User: The target is an Escherichia coli helix-turn-helix domain-containing protein: MDKNETLLLTTSRIREMLGGISRVTFLNWRKKWEAAGTPFPEPLHNLSVSSRHIYRYHDVVKFFESVGIISDSDNQ

The starting nanobody, numbered sequentially, is: QVQLVESGGGLVQAGGSLRLSCAASGSIFSILVMGWYRQAPGKQREVVATSDENGYLNYADSVKGRFTISRDNDKNTVDLQMNNLKPEDTADYYCRAIVELPSGAWRIYWGQGTQVTVSS

Predicted starting complex, target first:
């Protein structure tokens, strides 16, 4: 299967990778991760405008691996 | 430690219905997401329907209005009612869950899959 590795991710794409969760669920998970000392990665500030946060694919995947979630098994 | 057990696949004529069921068992603190994916020959695996921990339901556009996901948090099950089936729905169907273990760790589990074949 050809897999286009996207270098940048939106919050919407990240939610799709997690199974199509709601914004509320994603926010709650981010709070839980931060409270556990494993905060979700910072967005790319120079590419993020207003409430549109852009993330580096590598940072997100490394984060998922660190908390036990393997994103490649989810079929992006 | 956690196992997903699927049932309900089979052969059905176009326009027919099937109900898939998936039960999660083992050492589980909570189920964070549970749902169904499918993969047809030569295609990428795609999401069909999921239920997140807050009860938000997500459906692929191709199945909206025909498929209904339902989740029972007491039994740790997720069912997929598939109505008005089309030959394009032919695929291997996989249950997937994102689970929080009692240790606090998060893990993804997949079922082994169940085949759905829709004949015209």
């Amino acid at each position: 299967m050809d897999k286009n590795e996207t270098l940048l991710l939106t919050t919407s794409r990240i939610r799709e990778m997690l199974g199509g969760i709601s914004r509320v669920t994603f926010l709650n998970w981010r709070k839980k991760w931060e409270a556990a000392g494993t905060p979700f990665p910072e967005p790319l500030h120079n590419l993020s405008v207003s409430s549109r946060h852009i993330y580096r694919y590598h940072d997100v995947v490394k984060f998922f691996e660190s908390v036990g979630i393997i994103s490649d098994s989810d079929n992006q | 430690q956690v196992q997903l057990v699927e049932s309900g696949g089979g052969l059905v004529q176009a326009g027919g219905s099937l109900r898939l069921s998936c039960a999660a068992s083992g050492s589980i603190f909570s189920i964070l997401v549970m749902g169904w994916y499918r993969q047809a020959p030569g295609k990428q695996r795609e999401v069909v329907a999921t239920s997140d921990e807050n009860g938000y339901l997500n459906y692929a556009d191709s199945v909206k209005g025909r498929f209904t996901i339902s989740r029972d948090n007491d039994k740790n099950t997720v069912d997929l009612q598939m109505n008005n089936l089309k030959p394009e729905d032919t695929a291997d169907y996989y249950c997937r869950a994102i689970v929080e273990l009692p240790s606090g760790a998060w893990r993804i589990y997949w079922g082994q899959g169940t085949q759905v074949t829709v004949s015209s």

Expert: All structures and binding effects here are computed, not measured.

User: What happens with Glu53→Asp, Asn54→Ala and Trp106→Gln? In CDR2, Glu53 hydrogen-bonds to target Trp29 and Asn54 to Thr25. In CDR3, Trp106 rests against target Trp29, Trp33 and Ile69.

Expert: The variant is predicted to be very harmful. Both CDR2 hydrogen bonds disappear. Gln106 bonds to target Trp33 and the Ile69 backbone, but probably cannot replace a broad ring on this hydrophobic patch. The mutations' separate costs are unknown.

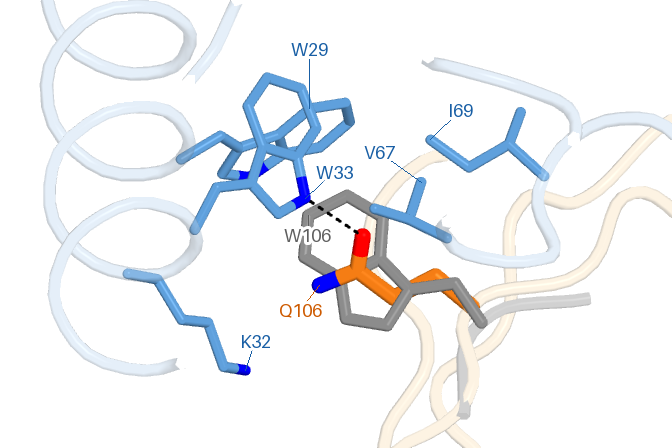
Trp106→Gln near target Trp29, Trp33 and Ile69, with old side chains gray, new ones orange and target residues blue. Dashes in these pictures mark polar contacts in a single prediction; the discussion ignores those that don't recur across predictions.

User: Next come Arg96→Trp and Ile108→Val in CDR3. Arg96 forms a salt bridge with target Asp74, and Ile108 touches Ile69.

Expert: The pair is predicted to bind more tightly and becomes the incumbent. Trp96 lies against target Leu18 and Gly19, while Val108 still reaches Ile69. Binder Asn58 gains a bond to the Gly19 backbone, and Ile98 meets Trp29. Covering nonpolar surface may outweigh the lost salt bridge, though neither mutation is tested alone.

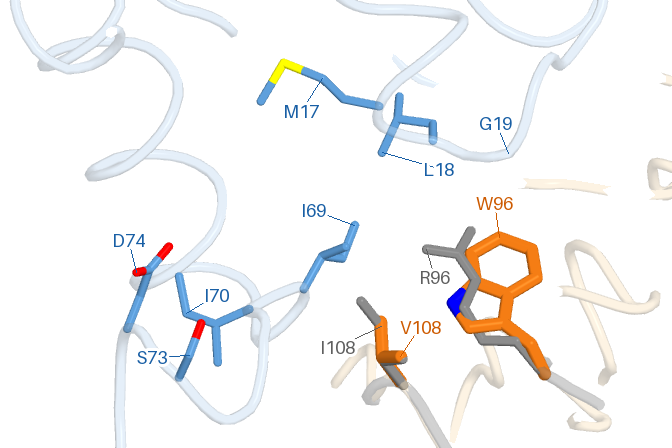
Arg96→Trp and Ile108→Val near target Leu18, Gly19, Ile69 and Asp74.

User: What about Asp52→Asn? This CDR2 aspartate touches target Ile21 and hydrogen-bonds to Thr25 and to Ser22's side chain and backbone.

Expert: Predicted affinity is far lower, and no reliable binding pose emerges. Asparagine is similar in size but replaces an accepting oxygen with a donor and removes the charge, so the site likely needs a carboxylate.

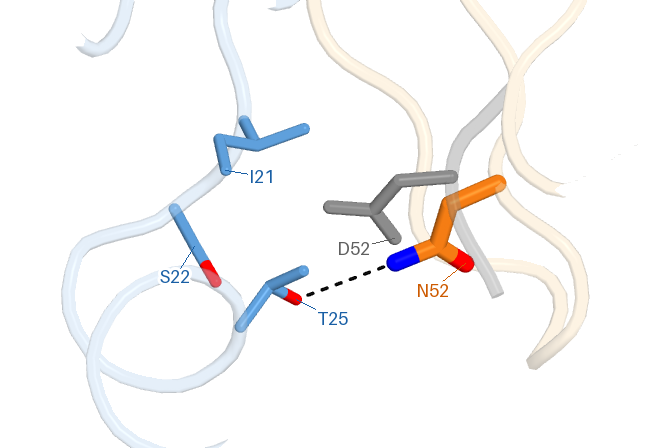
Asp52→Asn near target Ile21, Ser22 and Thr25.

User: And Asp52→Lys with Trp96→Arg? These change the aspartate bonded to target Ser22 and Thr25 and the ring against Leu18 and Gly19.

Expert: This is predicted to be severely damaging, with no dependable pose. The starting design docks with Arg96, so suspicion falls mainly on lysine, which cannot accept those hydrogen bonds.

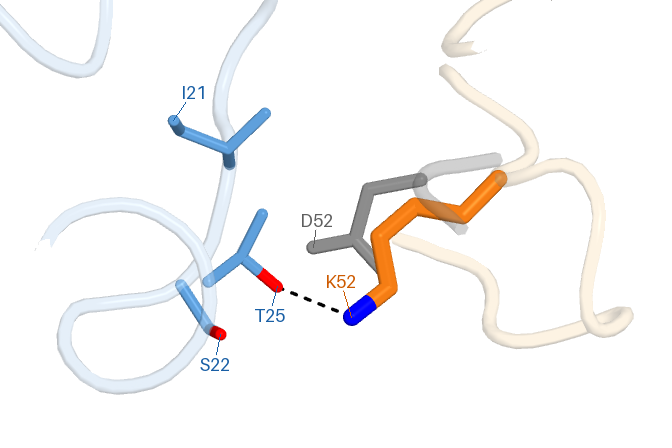
Asp52→Lys near target Ile21, Ser22 and Thr25.

User: How do Tyr56→Asp and Ala105→Val fare? Tyr56 in CDR2 covers target Ile21 and Ser22, while Ala105 in CDR3 grazes Val67.

Expert: They are inferior by the score. Asp56 bonds to target Ser22, but binder Asp52 loses a Ser22 bond and its Ile21 contact. Val105 only brushes Val67 and Gly68. The tyrosine may help hold Asp52 in place.

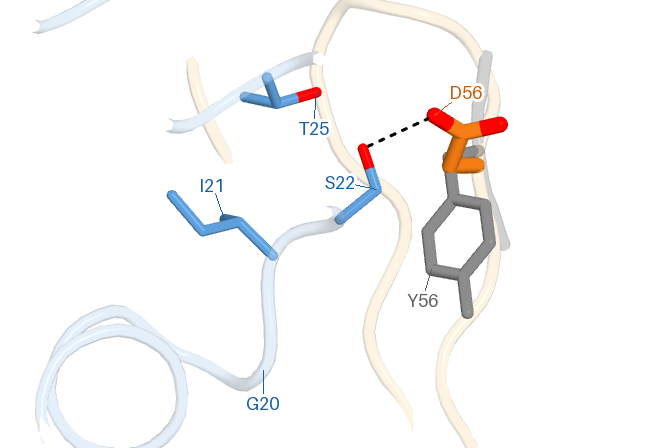
Tyr56→Asp near target Ile21 and Ser22.

User: What does Pro102→Ser do? This CDR3 proline has no lasting target contact.

Expert: It is predicted to be harmless, without gain, so the incumbent stays. Serine makes no lasting contact either, and the loop apparently manages without proline's rigidity.

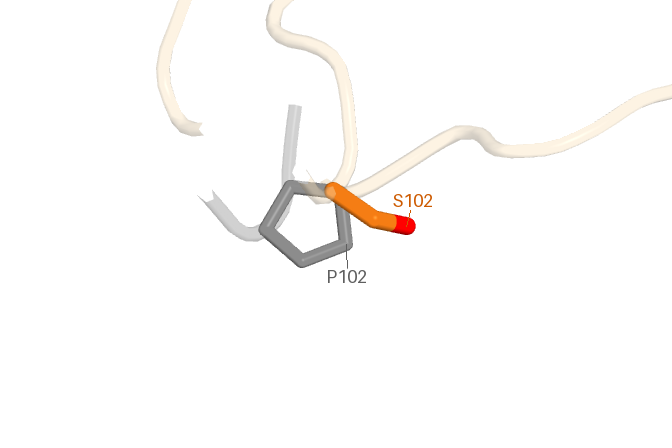
Pro102→Ser, with no target residue close enough to draw.

User: And Leu32→Met in CDR1, where leucine leans on target Trp29?

Expert: This mutation is predicted to be helpful and is carried forward. Met32 keeps the contact, while binder Glu53 stops packing against Trp29 but retains its hydrogen bond. The contacts do not explain the gain, although flexible methionine may fit the ring better.

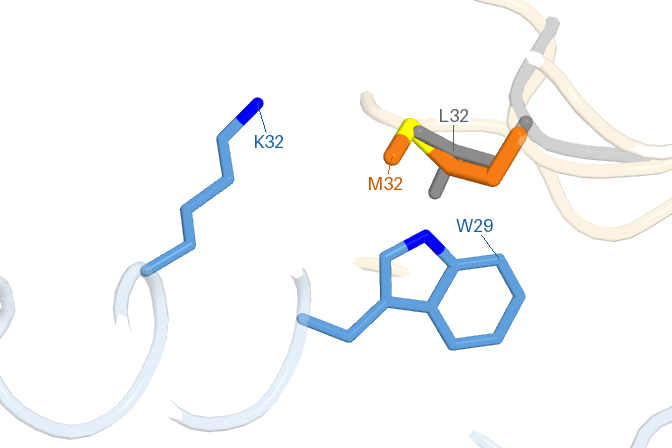
Leu32→Met near target Trp29 and Lys32.

User: Consider Ser30→Arg with Glu53→Asp. Ser30 in CDR1 has no persistent target contact, and Glu53 bonds to target Trp29.

Expert: Predicted affinity is about the same, leaving the incumbent in place. Arg30 finds no steady partner, and Asp53 keeps the bond. Binder Trp106 gains contact with target Lys32 while Asn54 loses its Thr25 bond, changes that may offset each other.

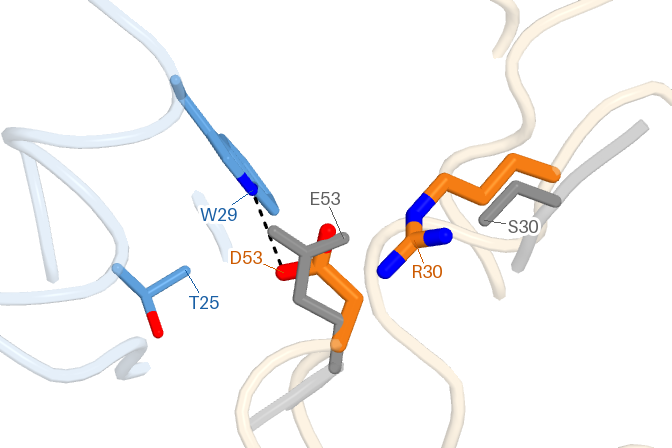
Glu53→Asp and Ser30→Arg, with target Thr25 and Trp29.

User: What about Ile98→Val and Val108→Leu? In CDR3, Ile98 touches target Leu18, Trp29 and Ile69, and Val108 touches Ile69.

Expert: The variant is predicted to bind more weakly. Both new residues contact only Ile69. Valine at 98 seems too short to span the hydrophobic surface, and Leu108 adds no new partner.

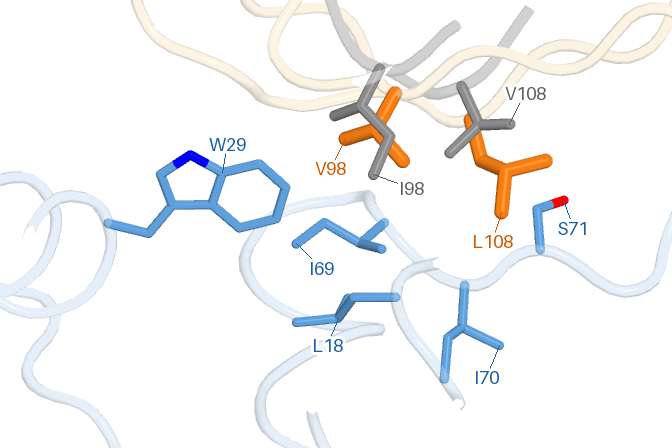
Ile98→Val and Val108→Leu near target Leu18, Trp29 and Ile69.

User: Next are Asn54→Glu and Asn58→His. Asn54 bonds to target Thr25, while Asn58 in CDR2 bonds to the Gly19 backbone and touches Gly20.

Expert: They are predicted to be tolerated, with no advantage, and are not kept. Glu54 bonds to target Asn28 instead, His58 retains only the Gly20 contact, and binder Trp106 reaches Lys32. Neither original hydrogen bond appears essential.

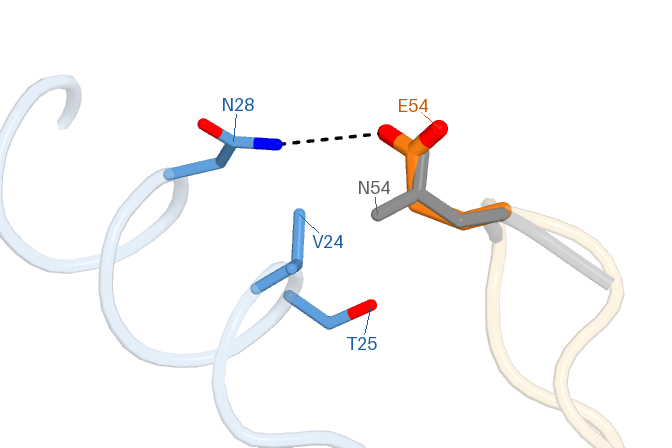
Asn54→Glu near target Val24, Thr25 and Asn28.

User: And Val33→Trp with Ile98→Asp? Val33 in CDR1 sits against target Ile21 and Trp29, and Ile98 against Leu18, Trp29 and Ile69.

Expert: The combination is far inferior by the score, and its placement is uncertain. Tryptophan may overcrowd the site, while aspartate would put a charge among hydrophobic residues. Either could be responsible.

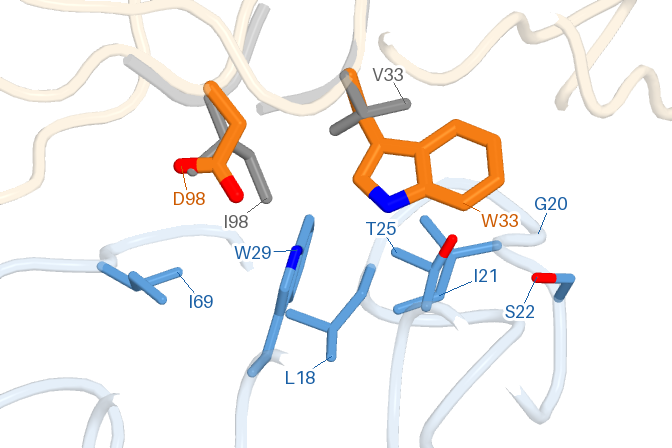
Val33→Trp and Ile98→Asp laid onto the incumbent's pose, near target Leu18, Ile21, Trp29 and Ile69.

User: How about Tyr56→Arg and Asn58→Ser? The tyrosine contacts target Ile21 and Ser22, and the asparagine Gly19 and Gly20.

Expert: Predicted affinity is much lower. Arg56 lies against target Ser22 and Val24, and Ser58 bonds to the Gly20 backbone. Binder Met32 and Trp106 reach Lys32, but Asp52 loses Ile21 and both Ser22 bonds. Both variants lacking Tyr56 disturb Asp52, suggesting that the ring supports it.

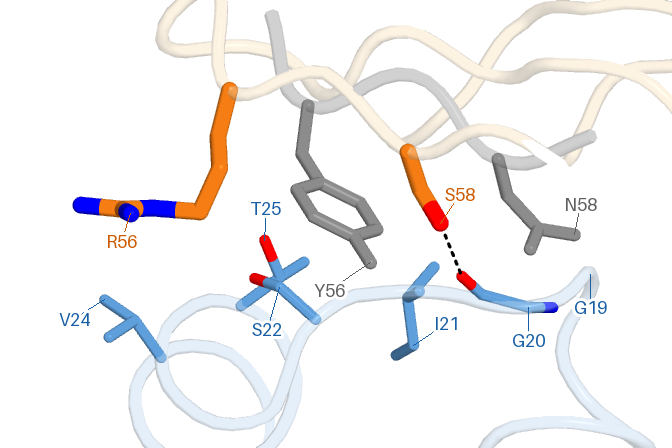
Tyr56→Arg and Asn58→Ser near target Gly20, Ile21, Ser22 and Val24.

User: What happens with Val33→Ala and Asn54→Trp? Val33 touches target Ile21 and Trp29, and Asn54 bonds to Thr25.

Expert: These are predicted to be strongly damaging. Trp54 spreads across target Val24, Thr25 and Asn28 without the hydrogen bond, while Ala33 and binder Tyr56 both lose Ile21. Uncovering Ile21 may be the cost, though the bulky tryptophan could also contribute.

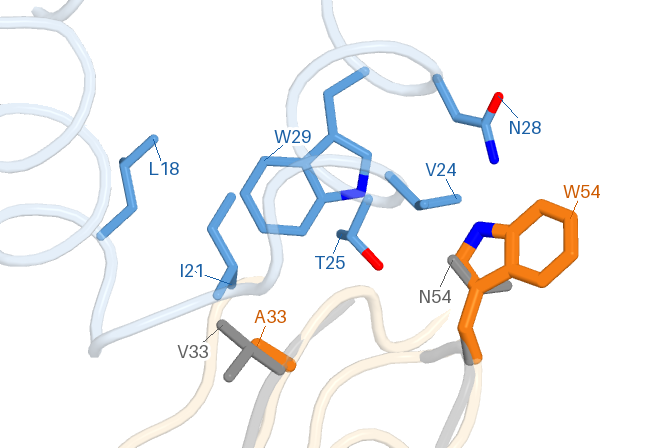
Val33→Ala and Asn54→Trp near target Ile21, Thr25, Asn28 and Trp29.

User: Consider Thr50→Arg, Asp52→Phe and Arg107→Trp. Thr50 in CDR2 bonds to the target's Gly19 backbone, Asp52 to Ser22 and Thr25, and Arg107 in CDR3 skims Val67 and Gly68.

Expert: The variant is predicted to bind far more weakly and lacks a credible pose. Losing the carboxylate could suffice, as with Asn52, and Arg50 may also crowd the target's glycine loop.

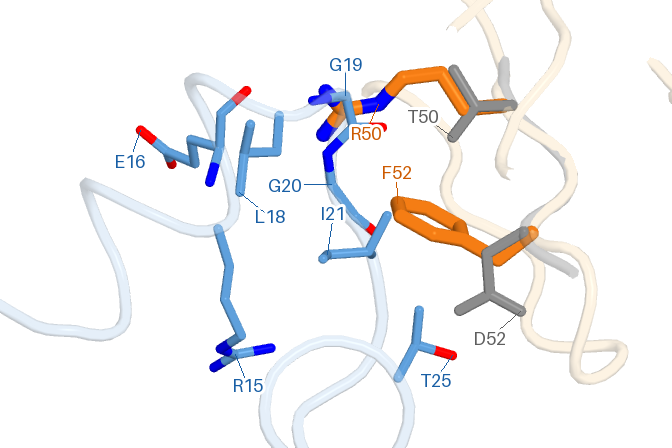
Asp52→Phe and Thr50→Arg laid onto the incumbent's pose, near target Gly19, Ile21 and Thr25.

User: And Trp106→Ile with Val108→Ile? Trp106 contacts target Trp29, Trp33 and Ile69 and shares a backbone bond with Val67. Val108 touches Ile69.

Expert: This is predicted to be very harmful, with no trustworthy pose. Ile108 is present in the starting design, so the missing ring is the likelier cause. Hydrophobicity alone seems insufficient at 106.

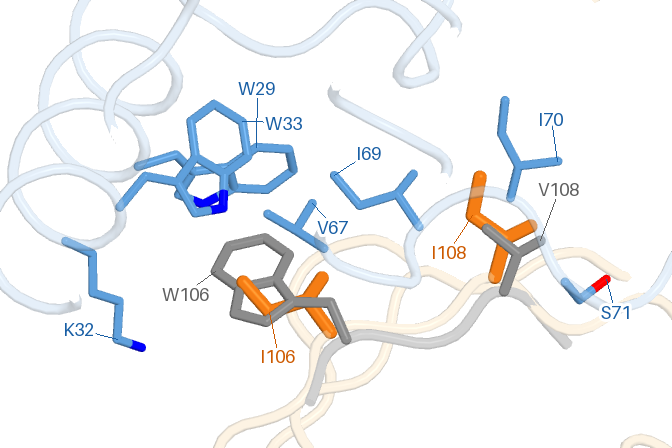
Trp106→Ile and Val108→Ile near target Trp29, Trp33, Val67 and Ile69.

User: What about Glu53→Asp, Pro102→Ser and Ala105→Arg? Glu53 bonds to target Trp29, Pro102 has no steady partner, and Ala105 grazes Val67.

Expert: The trio is predicted to be advantageous and becomes the incumbent. Asp53 keeps the bond, Ser102 remains free, and Arg105 only brushes Val67. Binder Met32, Glu100 and Trp106 now pack against target Lys32, while Asn54 loses its Thr25 bond. Closer packing around Lys32 may help, but no single mutation can take the credit.

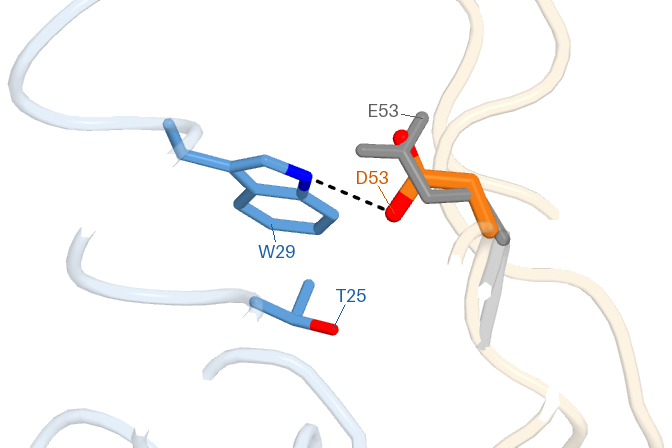
Glu53→Asp near target Thr25 and Trp29.

User: Which design is best overall?

Expert: The incumbent, carrying Leu32→Met, Glu53→Asp, Arg96→Trp, Pro102→Ser, Ala105→Arg and Ile108→Val, is far superior to the start by the score and has a confidently predicted interface: QVQLVESGGGLVQAGGSLRLSCAASGSIFSIMVMGWYRQAPGKQREVVATSDDNGYLNYADSVKGRFTISRDNDKNTVDLQMNNLKPEDTADYYCWAIVELSSGRWRVYWGQGTQVTVSS

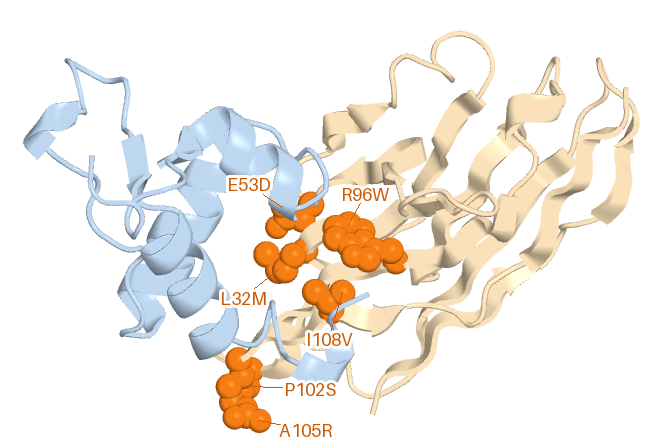
The final complex, with the target pale blue, the binder pale orange and changed side chains as orange spheres.

User: What does this target want from a binder?

Expert: The predictions favor Asp52 accepting hydrogen bonds from target Ser22 and Thr25, with Tyr56 alongside over Ile21. They also favor a large aromatic at 106 against target Trp29, Trp33 and Ile69. Nonpolar Met32, Val33, Trp96, Ile98 and Val108 complete the cover of target Leu18, Ile21, Trp29 and Ile69, while Thr50 bonds to Gly19 and Glu100 pairs with Lys32.

Binder positions 30 and 102 look permissive, 53 takes either acid, and 54 and 58 accept some polar replacements. The predictions argue against replacing Asp52, even with asparagine, or removing the rings at 56 and 106. On evidence from combined mutations, they also discourage resizing Val33 and shortening or charging Ile98.